The target was the antirepressor protein C-terminal domain-containing protein from Microbulbifer.

Target sequence: MKKEKLFTITQAARTLEMGRNNLLKLLRNSDLLHSREPIRNSPTKAAVQQGLLVAENAEYKRGPVKVPYINTKVTSKGMVWIRDLIEKSSISQAS

Starting antibody Fv, numbered sequentially along each chain: VH: QVQLVQSGAEVKKPGASVKVSCKASGYTFTSKPIHWVRQAPGQGLEWMGYINPGSGSTKYNEKFRGKATMTSDTSASTAYMELSSLRSDDTAVYYCARRLSLLSPFGYWGQGTTVTVSS VL: DIVMTQSPSTLSASVGDRVTITCKASQDVSFFLAWYQQKPGKAPKLLISDASTLESGVPSRFSGSGSGTEFTLTISSLQPDDFATYFCQQYDESPKTFGQGTKLEIK

Predicted starting complex, target first:
């Protein structure tokens, strides 16, 4: 079976040629990412159900301690959704 | 409608430099990056990089870092690309291009500027 | 860098033929793949974006398909105006890269 391509937030921002923090803010303002700790920047249920974002469980080490977090990934459909949202705003202003 | 109009053909000797211009019209010049693409004779297309005209920020394909310098003049709605220390293998047609949108291919192209470097 | 490999390099065909040009990417580019037509002395013309979306004003005999690493451009009934070189291009990742081109010659 062929795996769906997923983009890290950093990769998505690079591909869209925008700032990483601006991308996160856009996604939070669109209700695709949670805005509050402890789940800030993890995908909302709506984002997952629409096939725009994927929540991956991950961890990092702080000395001997493993710290869990949600590693948010963007789907190809999510990349197109973000593109279309930004372009609609830009086209509106140009007219 | 979007138009990109480039400066005319150039003939240069090795070691010289050349500055190609790309005048944009039909849209807000500072709203979209201007990309540069080269095509050596009988060969394919190579993406060289882009400039964001409003901020002046650039991104270069590493192959062309140090060879190409991209600038813009917002008051003239014109992007520039300067090639330095020209060699015969810099002979090519140089295009400016603009994407349709973000994460999109190049929908708008200049007519191309032929740069010929010969000894 | 993502290497885009086209086949064939040269294709000879007659008016009315169905022709297919293949583009392979060295890694998964999703559907962020375009096709261009270029005639001698002219800038490339965008035919297809997002692997299969036909651009406005492009004849319906042109179509694109594929995703991931393998893509095709098809001309269903070749016309004299279709004599040109065709390029694929990925825009998934920087640097943006093009295939080496396919020269379509009409017999």
């Amino acid at each position: 079976m062929k795996k769906e391509k997923l983009f890290t937030i950093t990769q998505a921002a690079r591909t869209l040629e925008m700032g990483r923090n601006n991308l996160l803010k856009l996604l939070r303002n669109s209700d695709l990412l949670h805005s509050r700790e402890p789940i800030r920047n993890s995908p909302t249920k709506a984002a997952v159900q629409q096939g725009l974002l994927v929540a991956e469980n991950a961890e990092y080490k702080r000395g001997p301690v493993k710290v869990p977090y949600i590693n948010t990934k963007v789907t190809s459909k999510g990349m197109v959704w973000i593109r279309d949202l930004i372009e609609k705003s830009s086209i509106s202003q140009a007219s | 409608q979007v138009q990109l109009v480039q400066s005319g053909a150039e003939v240069k000797k090795p070691g010289a430099s050349v500055k190609v211009s790309c005048k944009a019209s039909g849209y807000t010049f500072t709203s979209k990056p201007i990309h540069w693409v080269r095509q050596a004779p009988g060969q394919g297309l190579e993406w060289m990089g882009y400039i964001n005209p409003g901020s002046g920020s650039t991104k270069y394909n590493e192959k062309f870092r140090g060879k190409a310098t991209m600038t813009s003049d917002t008051s003239a709605s014109t992007a520039y690309m300067e090639l330095s220390s020209l060699r015969s293998d810099d002979t090519a047609v140089y295009y400016c291009a603009r994407r349709l949108s973000l994460l999109s291919p190049f929908g708008y192209w200049g007519q191309g500027t032929t740069v010929t470097v010969s000894s | 860098d993502i290497v885009m490999t086209q086949s064939p390099s040269t294709l000879s065909a007659s008016v009315g033929d169905r022709v297919t040009i293949t583009c392979k990417a060295s890694q998964d580019v999703s559907f962020f793949l375009a096709w261009y037509q270029q005639k001698p002395g002219k800038a490339p013309k965008l035919l297809i974006s997002d692997a299969s979306t036909l651009e406005s004003g492009v004849p319906s005999r042109f179509s694109g398909s594929g995703s991931g690493t393998e893509f095709t451009l098809t001309i269903s009934s070749l016309q004299p105006d279709d004599f040109a070189t065709y390029f694929c291009q990925q825009y998934d990742e920087s640097p943006k890269t093009f295939g080496q081109g396919t020269k379509l010659e009409i017999k």

All structures and binding outcomes described here were computed rather than measured.

The first mutant had arginine in place of VH Tyr50, tyrosine in place of VH Leu103, alanine in place of VH Ser104 and serine in place of VL Asp50. On the target, the old tyrosine touched Glu17 and the leucine touched Leu16 and Met79. Target Arg83 bonded to the leucine's backbone, brushed the serine and paired with the aspartate. With these changes installed, the binder was predicted to be far inferior to the start. No reliable pose emerged, though a lost salt bridge and crowding around VH 103 were plausible causes.

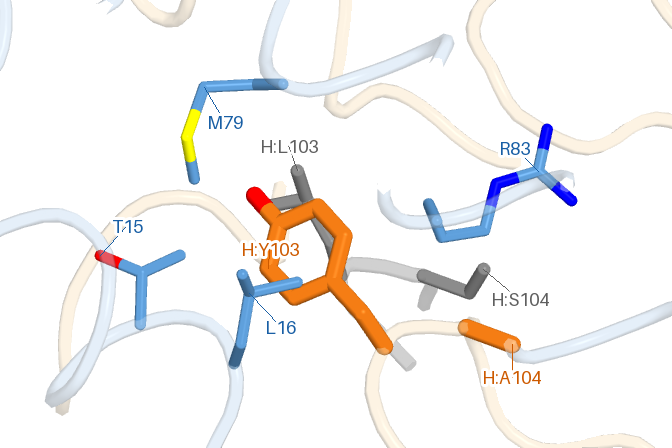
Tyrosine at VH 103 and alanine at VH 104 near target Leu16, Met79 and Arg83, with old side chains gray, new ones orange and target residues blue. Each close-up shows one of several predicted models, with close polar atoms joined by dashes; the discussion ignores those that don't recur across predictions.

Next came asparagine in place of VH Ser101, tyrosine in place of VH Leu103, leucine in place of VL Asp92 and serine in place of VL Glu93. The old serine touched target Glu87, the aspartate engaged target Lys5, Phe7 and Thr15, and the glutamate had no steady partner. The changes left a much weaker predicted binder with an uncertain placement. Both mutants so far put tyrosine at VH 103, suggesting that a ring fitted poorly there.

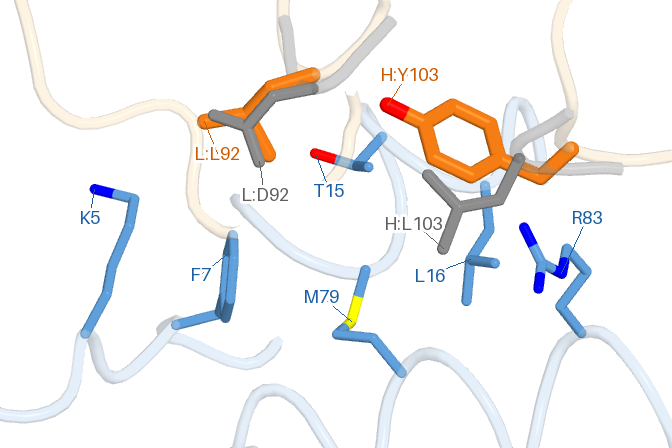
Tyrosine at VH 103 and leucine at VL 92, with target Lys5, Phe7, Leu16 and Met79.

Glutamine in place of VH Ser101 and aspartate in place of VL Ser30 altered a contact with target Glu87 and a hydrogen bond to target Ser76, respectively. The pair rendered the binder far less potent in the prediction. Without a dependable pose the cause stayed open, but a negative charge beside target Ser76 may have been costly to strip of water.

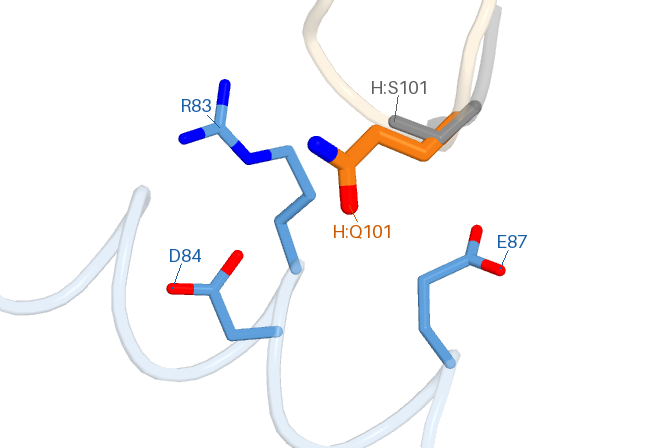
Glutamine at VH 101 near target Arg83, Asp84 and Glu87.

Another mutant combined tryptophan in place of VH Leu100, which had no steady contact, with arginine in place of VL Ser30 and proline in place of VL Phe32, which met target Ser76 and Val80 respectively. So changed, the binder was expected to prove greatly inferior, and it could not be positioned reliably. Proline removed an aromatic surface and may also have distorted CDR-L1.

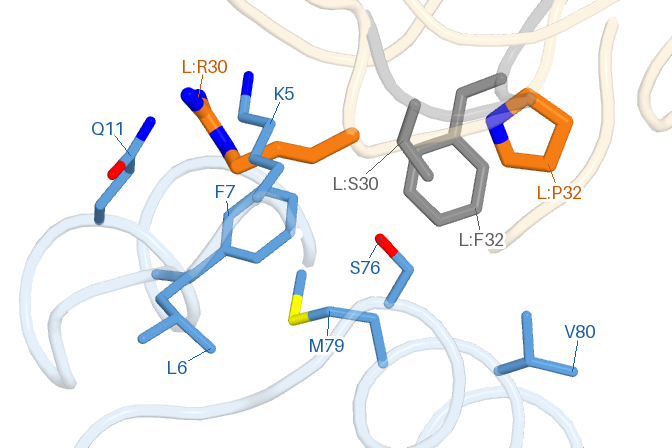
Arginine at VL 30 and proline at VL 32, overlaid on the earlier pose near target Phe7, Ser76 and Val80.

The following mutant had glutamate in place of VH Leu102, asparagine in place of VH Leu103, threonine in place of VL Ser30 and aspartate in place of VL Phe31. The leucines had covered target Ile86, Leu16 and Met79, and the VL pair target Ser76 and Val80. This left the modelled binder much weaker. No pose was trustworthy, but three hydrophobic side chains had become polar, probably a poor match for this largely nonpolar surface.

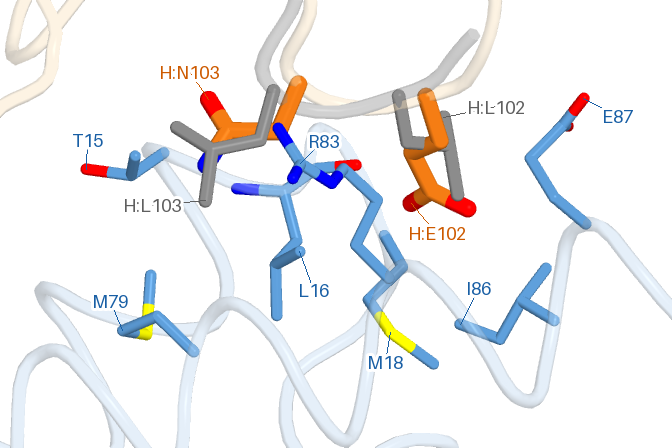
Glutamate at VH 102 and asparagine at VH 103, overlaid on the earlier pose near target Leu16, Met79 and Ile86.

Leucine in place of VH His35, which grazed target Glu17, accompanied phenylalanine in place of VH Leu103 and tyrosine in place of VL Ser30, the neighbors of target Met79 and Ser76. These rendered the binder less potent by computation, with no settled pose. The larger rings may have crowded the interface, and the start remained the best design so far.

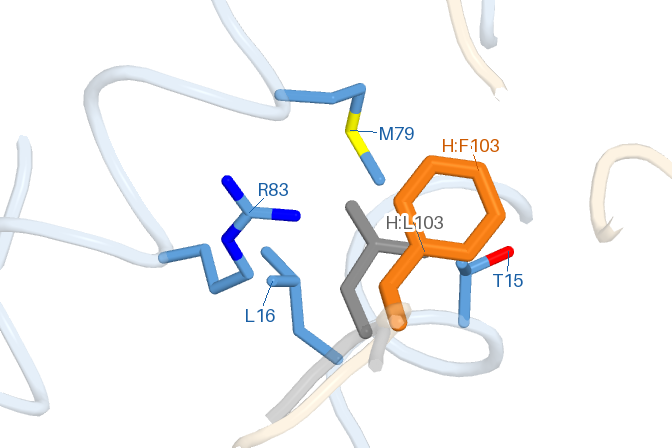
Phenylalanine at VH 103 among target Thr15, Leu16, Met79 and Arg83.

Glutamine in place of VH Ser101 was then paired with valine in place of VH Leu102, where the old CDR-H3 residues touched target Glu87 and Ile86. With both installed, the binder was predicted to be far superior and became the best design so far. Each position kept its partner and added target Arg83, while VH Leu103 gained target Thr15. Fuller packing along the target helix likely helped. The result also cast suspicion on the VL aspartate in the earlier glutamine mutant.

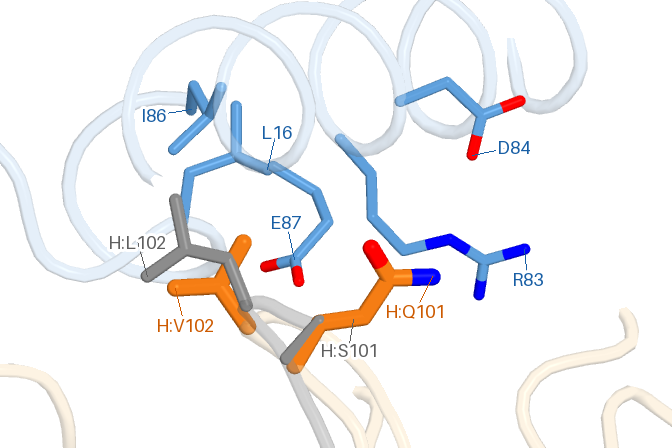
Glutamine at VH 101 and valine at VH 102 beside target Arg83, Ile86 and Glu87.

That design received glutamine in place of VH Leu103, which nestled among target Thr15, Leu16, Met79 and Arg83, and tyrosine in place of VL Val29, which skimmed target Lys5. The changes left it a much weaker predicted binder. The glutamine missed target Met79, and VL Asp28 lost target Lys5. A polar amide probably suited the hydrophobic site poorly, although the tyrosine may also have disturbed its loop.

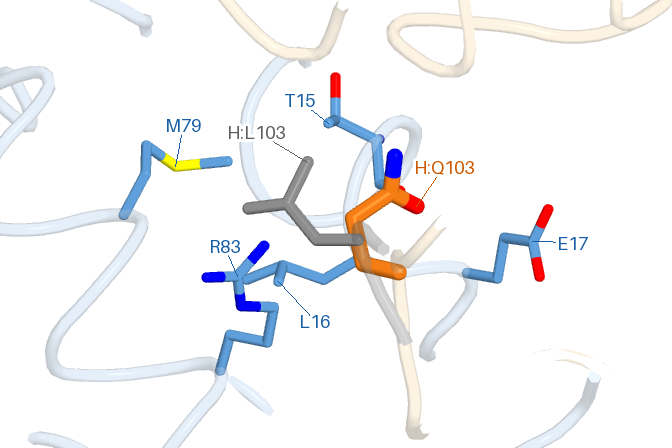
Glutamine at VH 103 with target Thr15, Leu16, Met79 and Arg83.

Aspartate in place of VH Gln101 and threonine in place of VH Val102 changed the residues lying against target Arg83, Ile86 and Glu87. Tyrosine in place of VL Ser30 and leucine in place of VL Phe31 changed those facing target Ser76 and Val80. Together they rendered the modelled binder far less potent. The aspartate sat near target Glu87, the tyrosine made no hydrogen bond to target Ser76, and the leucine had no steady contact. Charge repulsion and lost packing apparently outweighed new hydrogen bonds, including the threonine's to the target Leu16 backbone.

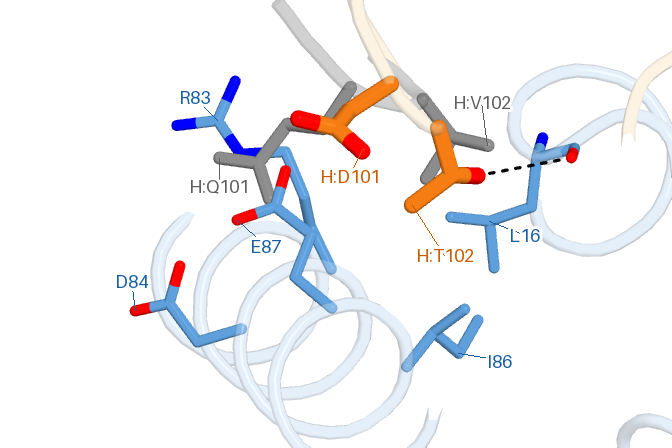
Aspartate at VH 101 and threonine at VH 102 near target Leu16, Arg83 and Glu87.

The next mutant carried isoleucine in place of VH Val102, asparagine in place of VH Leu103, tyrosine in place of VL Phe31 and aspartate in place of VL Phe32. The old residues' partners included target Phe7, Leu16, Met79, Val80 and Ile86. With this set installed, the binder was computed to be far inferior. Its placement was unresolved, but burying asparagine and aspartate against such greasy residues was probably unfavorable.

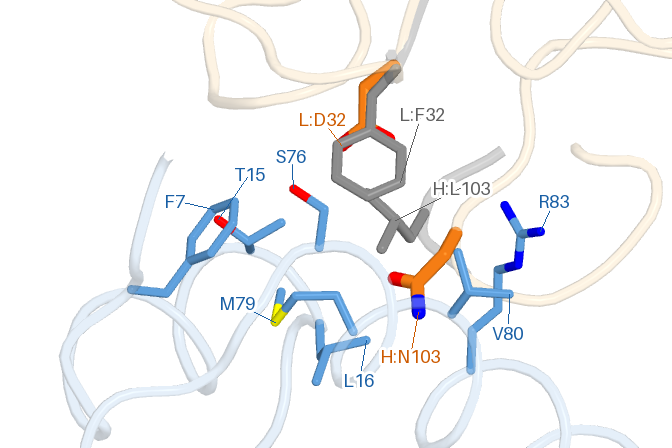
Asparagine at VH 103 and aspartate at VL 32, overlaid on the earlier pose near target Phe7, Met79 and Val80.

Threonine in place of VH Gln101 and leucine in place of VH Val102 exchanged two residues that leaned on target Arg83. They left the binder much weaker in the prediction. Contacts with target Glu87 and Ile86 survived, but neither position reached the arginine, just as in the start. Threonine may have been too short to span both partners as glutamine had.

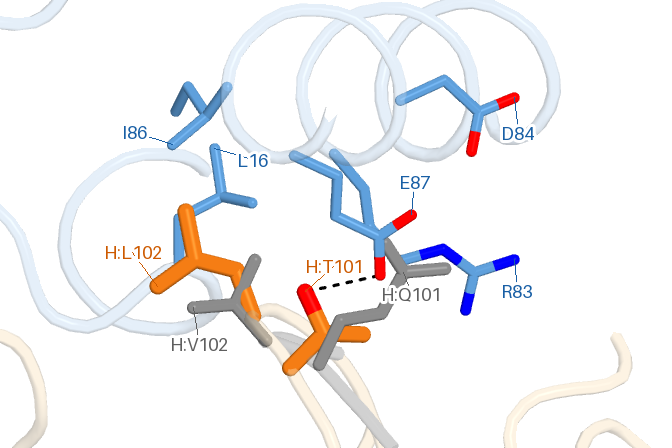
Threonine at VH 101 and leucine at VH 102 beside target Arg83, Ile86 and Glu87.

Leucine in place of VH Val102 appeared again, now with isoleucine in place of VL Val29 and leucine in place of VL Asp92. The VL valine had grazed target Lys5, and the aspartate had formed a salt bridge with it. These changes rendered the binder more potent by computation, making it the best design so far. VL Leu92 lay against target Lys5 and Phe7, VH Leu102 met target Glu17 and Ile86, and the retained VH Gln101 hydrogen-bonded to target Asp84. Nonpolar packing may have repaid the lost salt bridge, though no change was isolated.

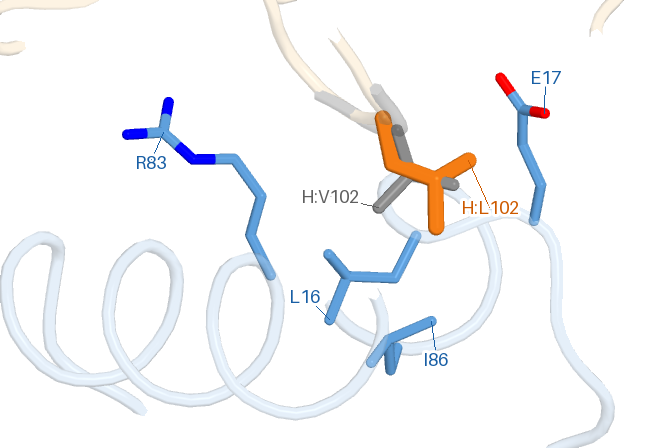
Leucine at VH 102 with target Leu16, Glu17, Arg83 and Ile86.

From there, valine in place of VH Leu102 and aspartate in place of VL Leu92 reversed two of those changes, alongside isoleucine in place of VL Phe31, which covered target Ser76 and Val80. With these installed, the binder was predicted to be about equivalent, and the changes were not kept. Packing thinned at VH 102 and VL 31, but the salt bridge to target Lys5 returned and VH Leu103 regained target Leu16 and Arg83. Gains and losses seemingly cancelled.

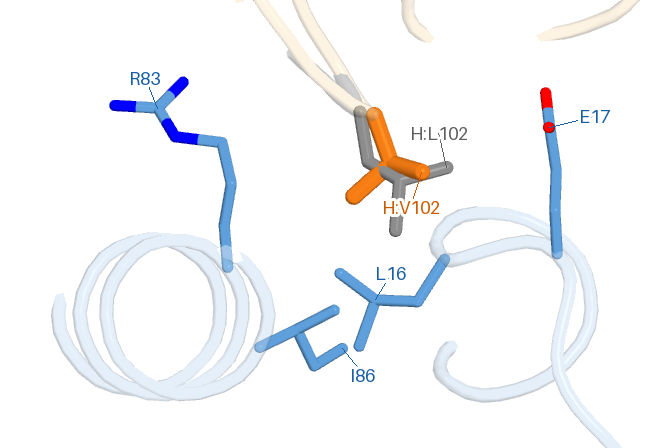
Valine at VH 102 with target Leu16, Glu17, Arg83 and Ile86.

Tyrosine in place of VH Lys32 came with asparagine in place of VH Leu103 and proline in place of VL Lys96. The VH lysine had paired with target Glu87 and the leucine had touched target Thr15 and Met79, while the VL lysine lacked a steady partner in this design. The changes left a far weaker predicted binder with no credible pose. Asparagine at VH 103 was again suspect, as was the lost salt bridge.

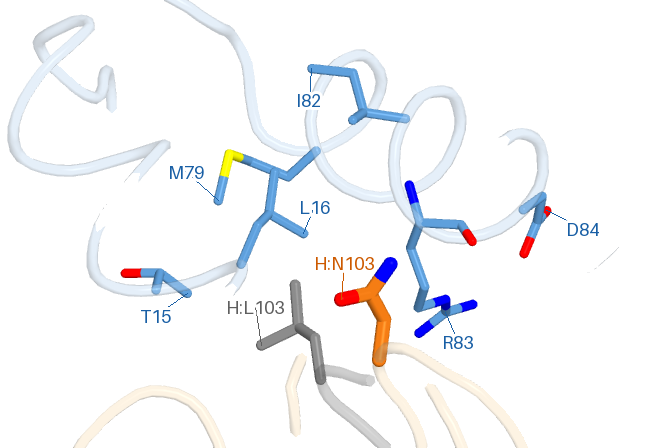
Asparagine at VH 103, overlaid on the earlier pose near target Thr15, Leu16, Met79 and Arg83.

Tyrosine in place of VH Lys32 was also tried with asparagine in place of VH Gln101, which contacted target Arg83, Asp84 and Glu87, and tyrosine in place of VL Phe31, which rested on target Ser76 and Val80. These rendered the modelled binder less potent. The pose shifted, the salt bridge to target Glu87 became a hydrogen bond, the asparagine kept only target Arg83, and VL Tyr31 merely brushed target Ser76. Losing charge, reach and packing together likely loosened the fit.

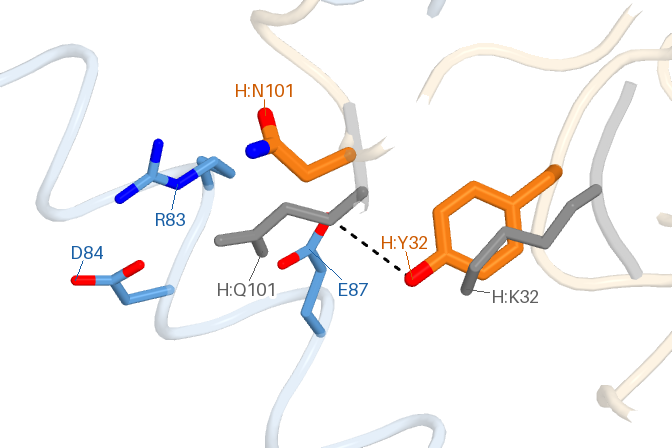
Tyrosine at VH 32 and asparagine at VH 101 near target Arg83, Asp84 and Glu87.

Another mutant had glutamate in place of VH Leu100, lysine in place of VH Leu102, isoleucine in place of VH Gly107 and isoleucine in place of VL Leu92. In that order, the old residues grazed target Glu87, touched target Glu17 and Ile86, had no steady contact, and covered target Lys5 and Phe7. With these installed, the binder was expected to prove superior and became the best design so far. The lysine still touched target Ile86 and hydrogen-bonded to the backbones of target Leu16 and Glu17, so its amine probably suited the carbonyls exposed at that helix end. VL Ile92 kept its packing and added a backbone hydrogen bond to target Thr15, and VL Lys96 paired with target Glu17. The other two changes added no contacts, and credit could not be divided.

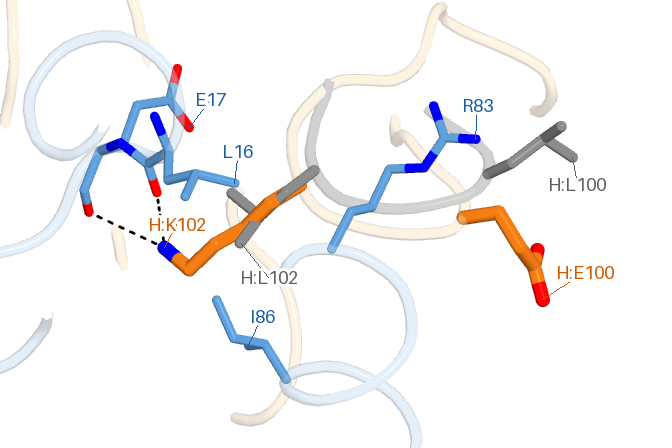
Glutamate at VH 100 and lysine at VH 102, with target Leu16, Glu17, Arg83 and Ile86.

That design was given arginine in place of VH Lys32, the partner of target Glu87, and asparagine in place of VL Ser30, which met target Lys5 and Ser76. These left it a weaker predicted binder. The salt bridge and the hydrogen bond to target Ser76 persisted, but the asparagine touched target Phe7 instead of Lys5, and VL Phe32 lost target Val80. That lost packing may explain the decline.

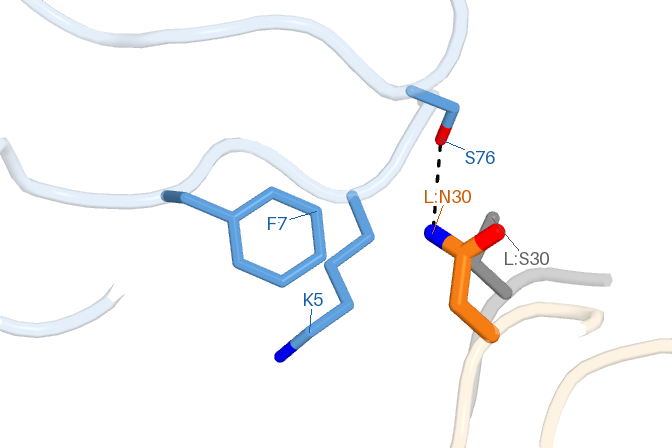
Asparagine at VL 30 near target Lys5, Phe7 and Ser76.

The best design overall carried VH Glu100, Gln101, Lys102 and Ile107 with VL Ile29 and Ile92, and was predicted to bind far better than the start, with a confidently modelled interface.

Final sequence: VH: QVQLVQSGAEVKKPGASVKVSCKASGYTFTSKPIHWVRQAPGQGLEWMGYINPGSGSTKYNEKFRGKATMTSDTSASTAYMELSSLRSDDTAVYYCARREQKLSPFIYWGQGTTVTVSS VL: DIVMTQSPSTLSASVGDRVTITCKASQDISFFLAWYQQKPGKAPKLLISDASTLESGVPSRFSGSGSGTEFTLTISSLQPDDFATYFCQQYIESPKTFGQGTKLEIK

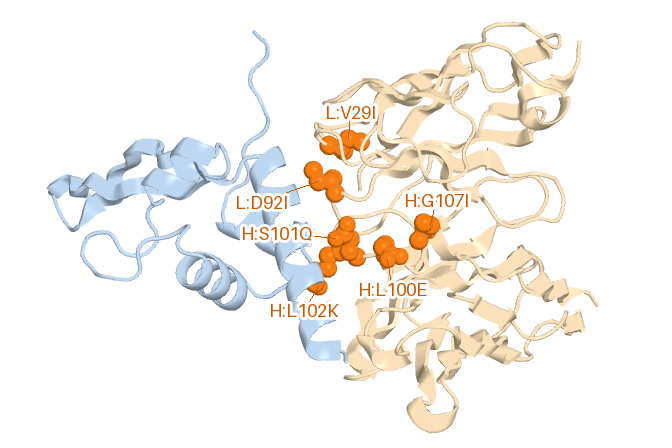
The whole final complex, with the target pale blue, the binder pale orange and side chains that differ from the start as orange spheres.

The predictions favored a hydrophobic center, with VH Leu103 against target Leu16 and Met79 and phenylalanines at VL 31 and 32 over target Val80. Beside it they favored glutamine at VH 101, long enough to span target Arg83 and Glu87, and a small serine at VL 30 bonding to target Ser76. VH 102 accepted valine or leucine near target Ile86, while the best design used lysine to reach the target backbone too. VL 92 accepted aspartate or a branched hydrophobic residue by target Lys5. Complementary charges completed the site: VH Lys32 with target Glu87, VH Arg99 and VL Lys96 with target Glu17, and VL Asp50 with target Arg83.

The predictions disfavored aromatic or polar residues at VH 103, shorter or acidic ones at VH 101, larger ones at VL 30, and loss of the ring at VL 32. Because every mutant combined changes, these preferences were inferences, firmest where the same pattern recurred.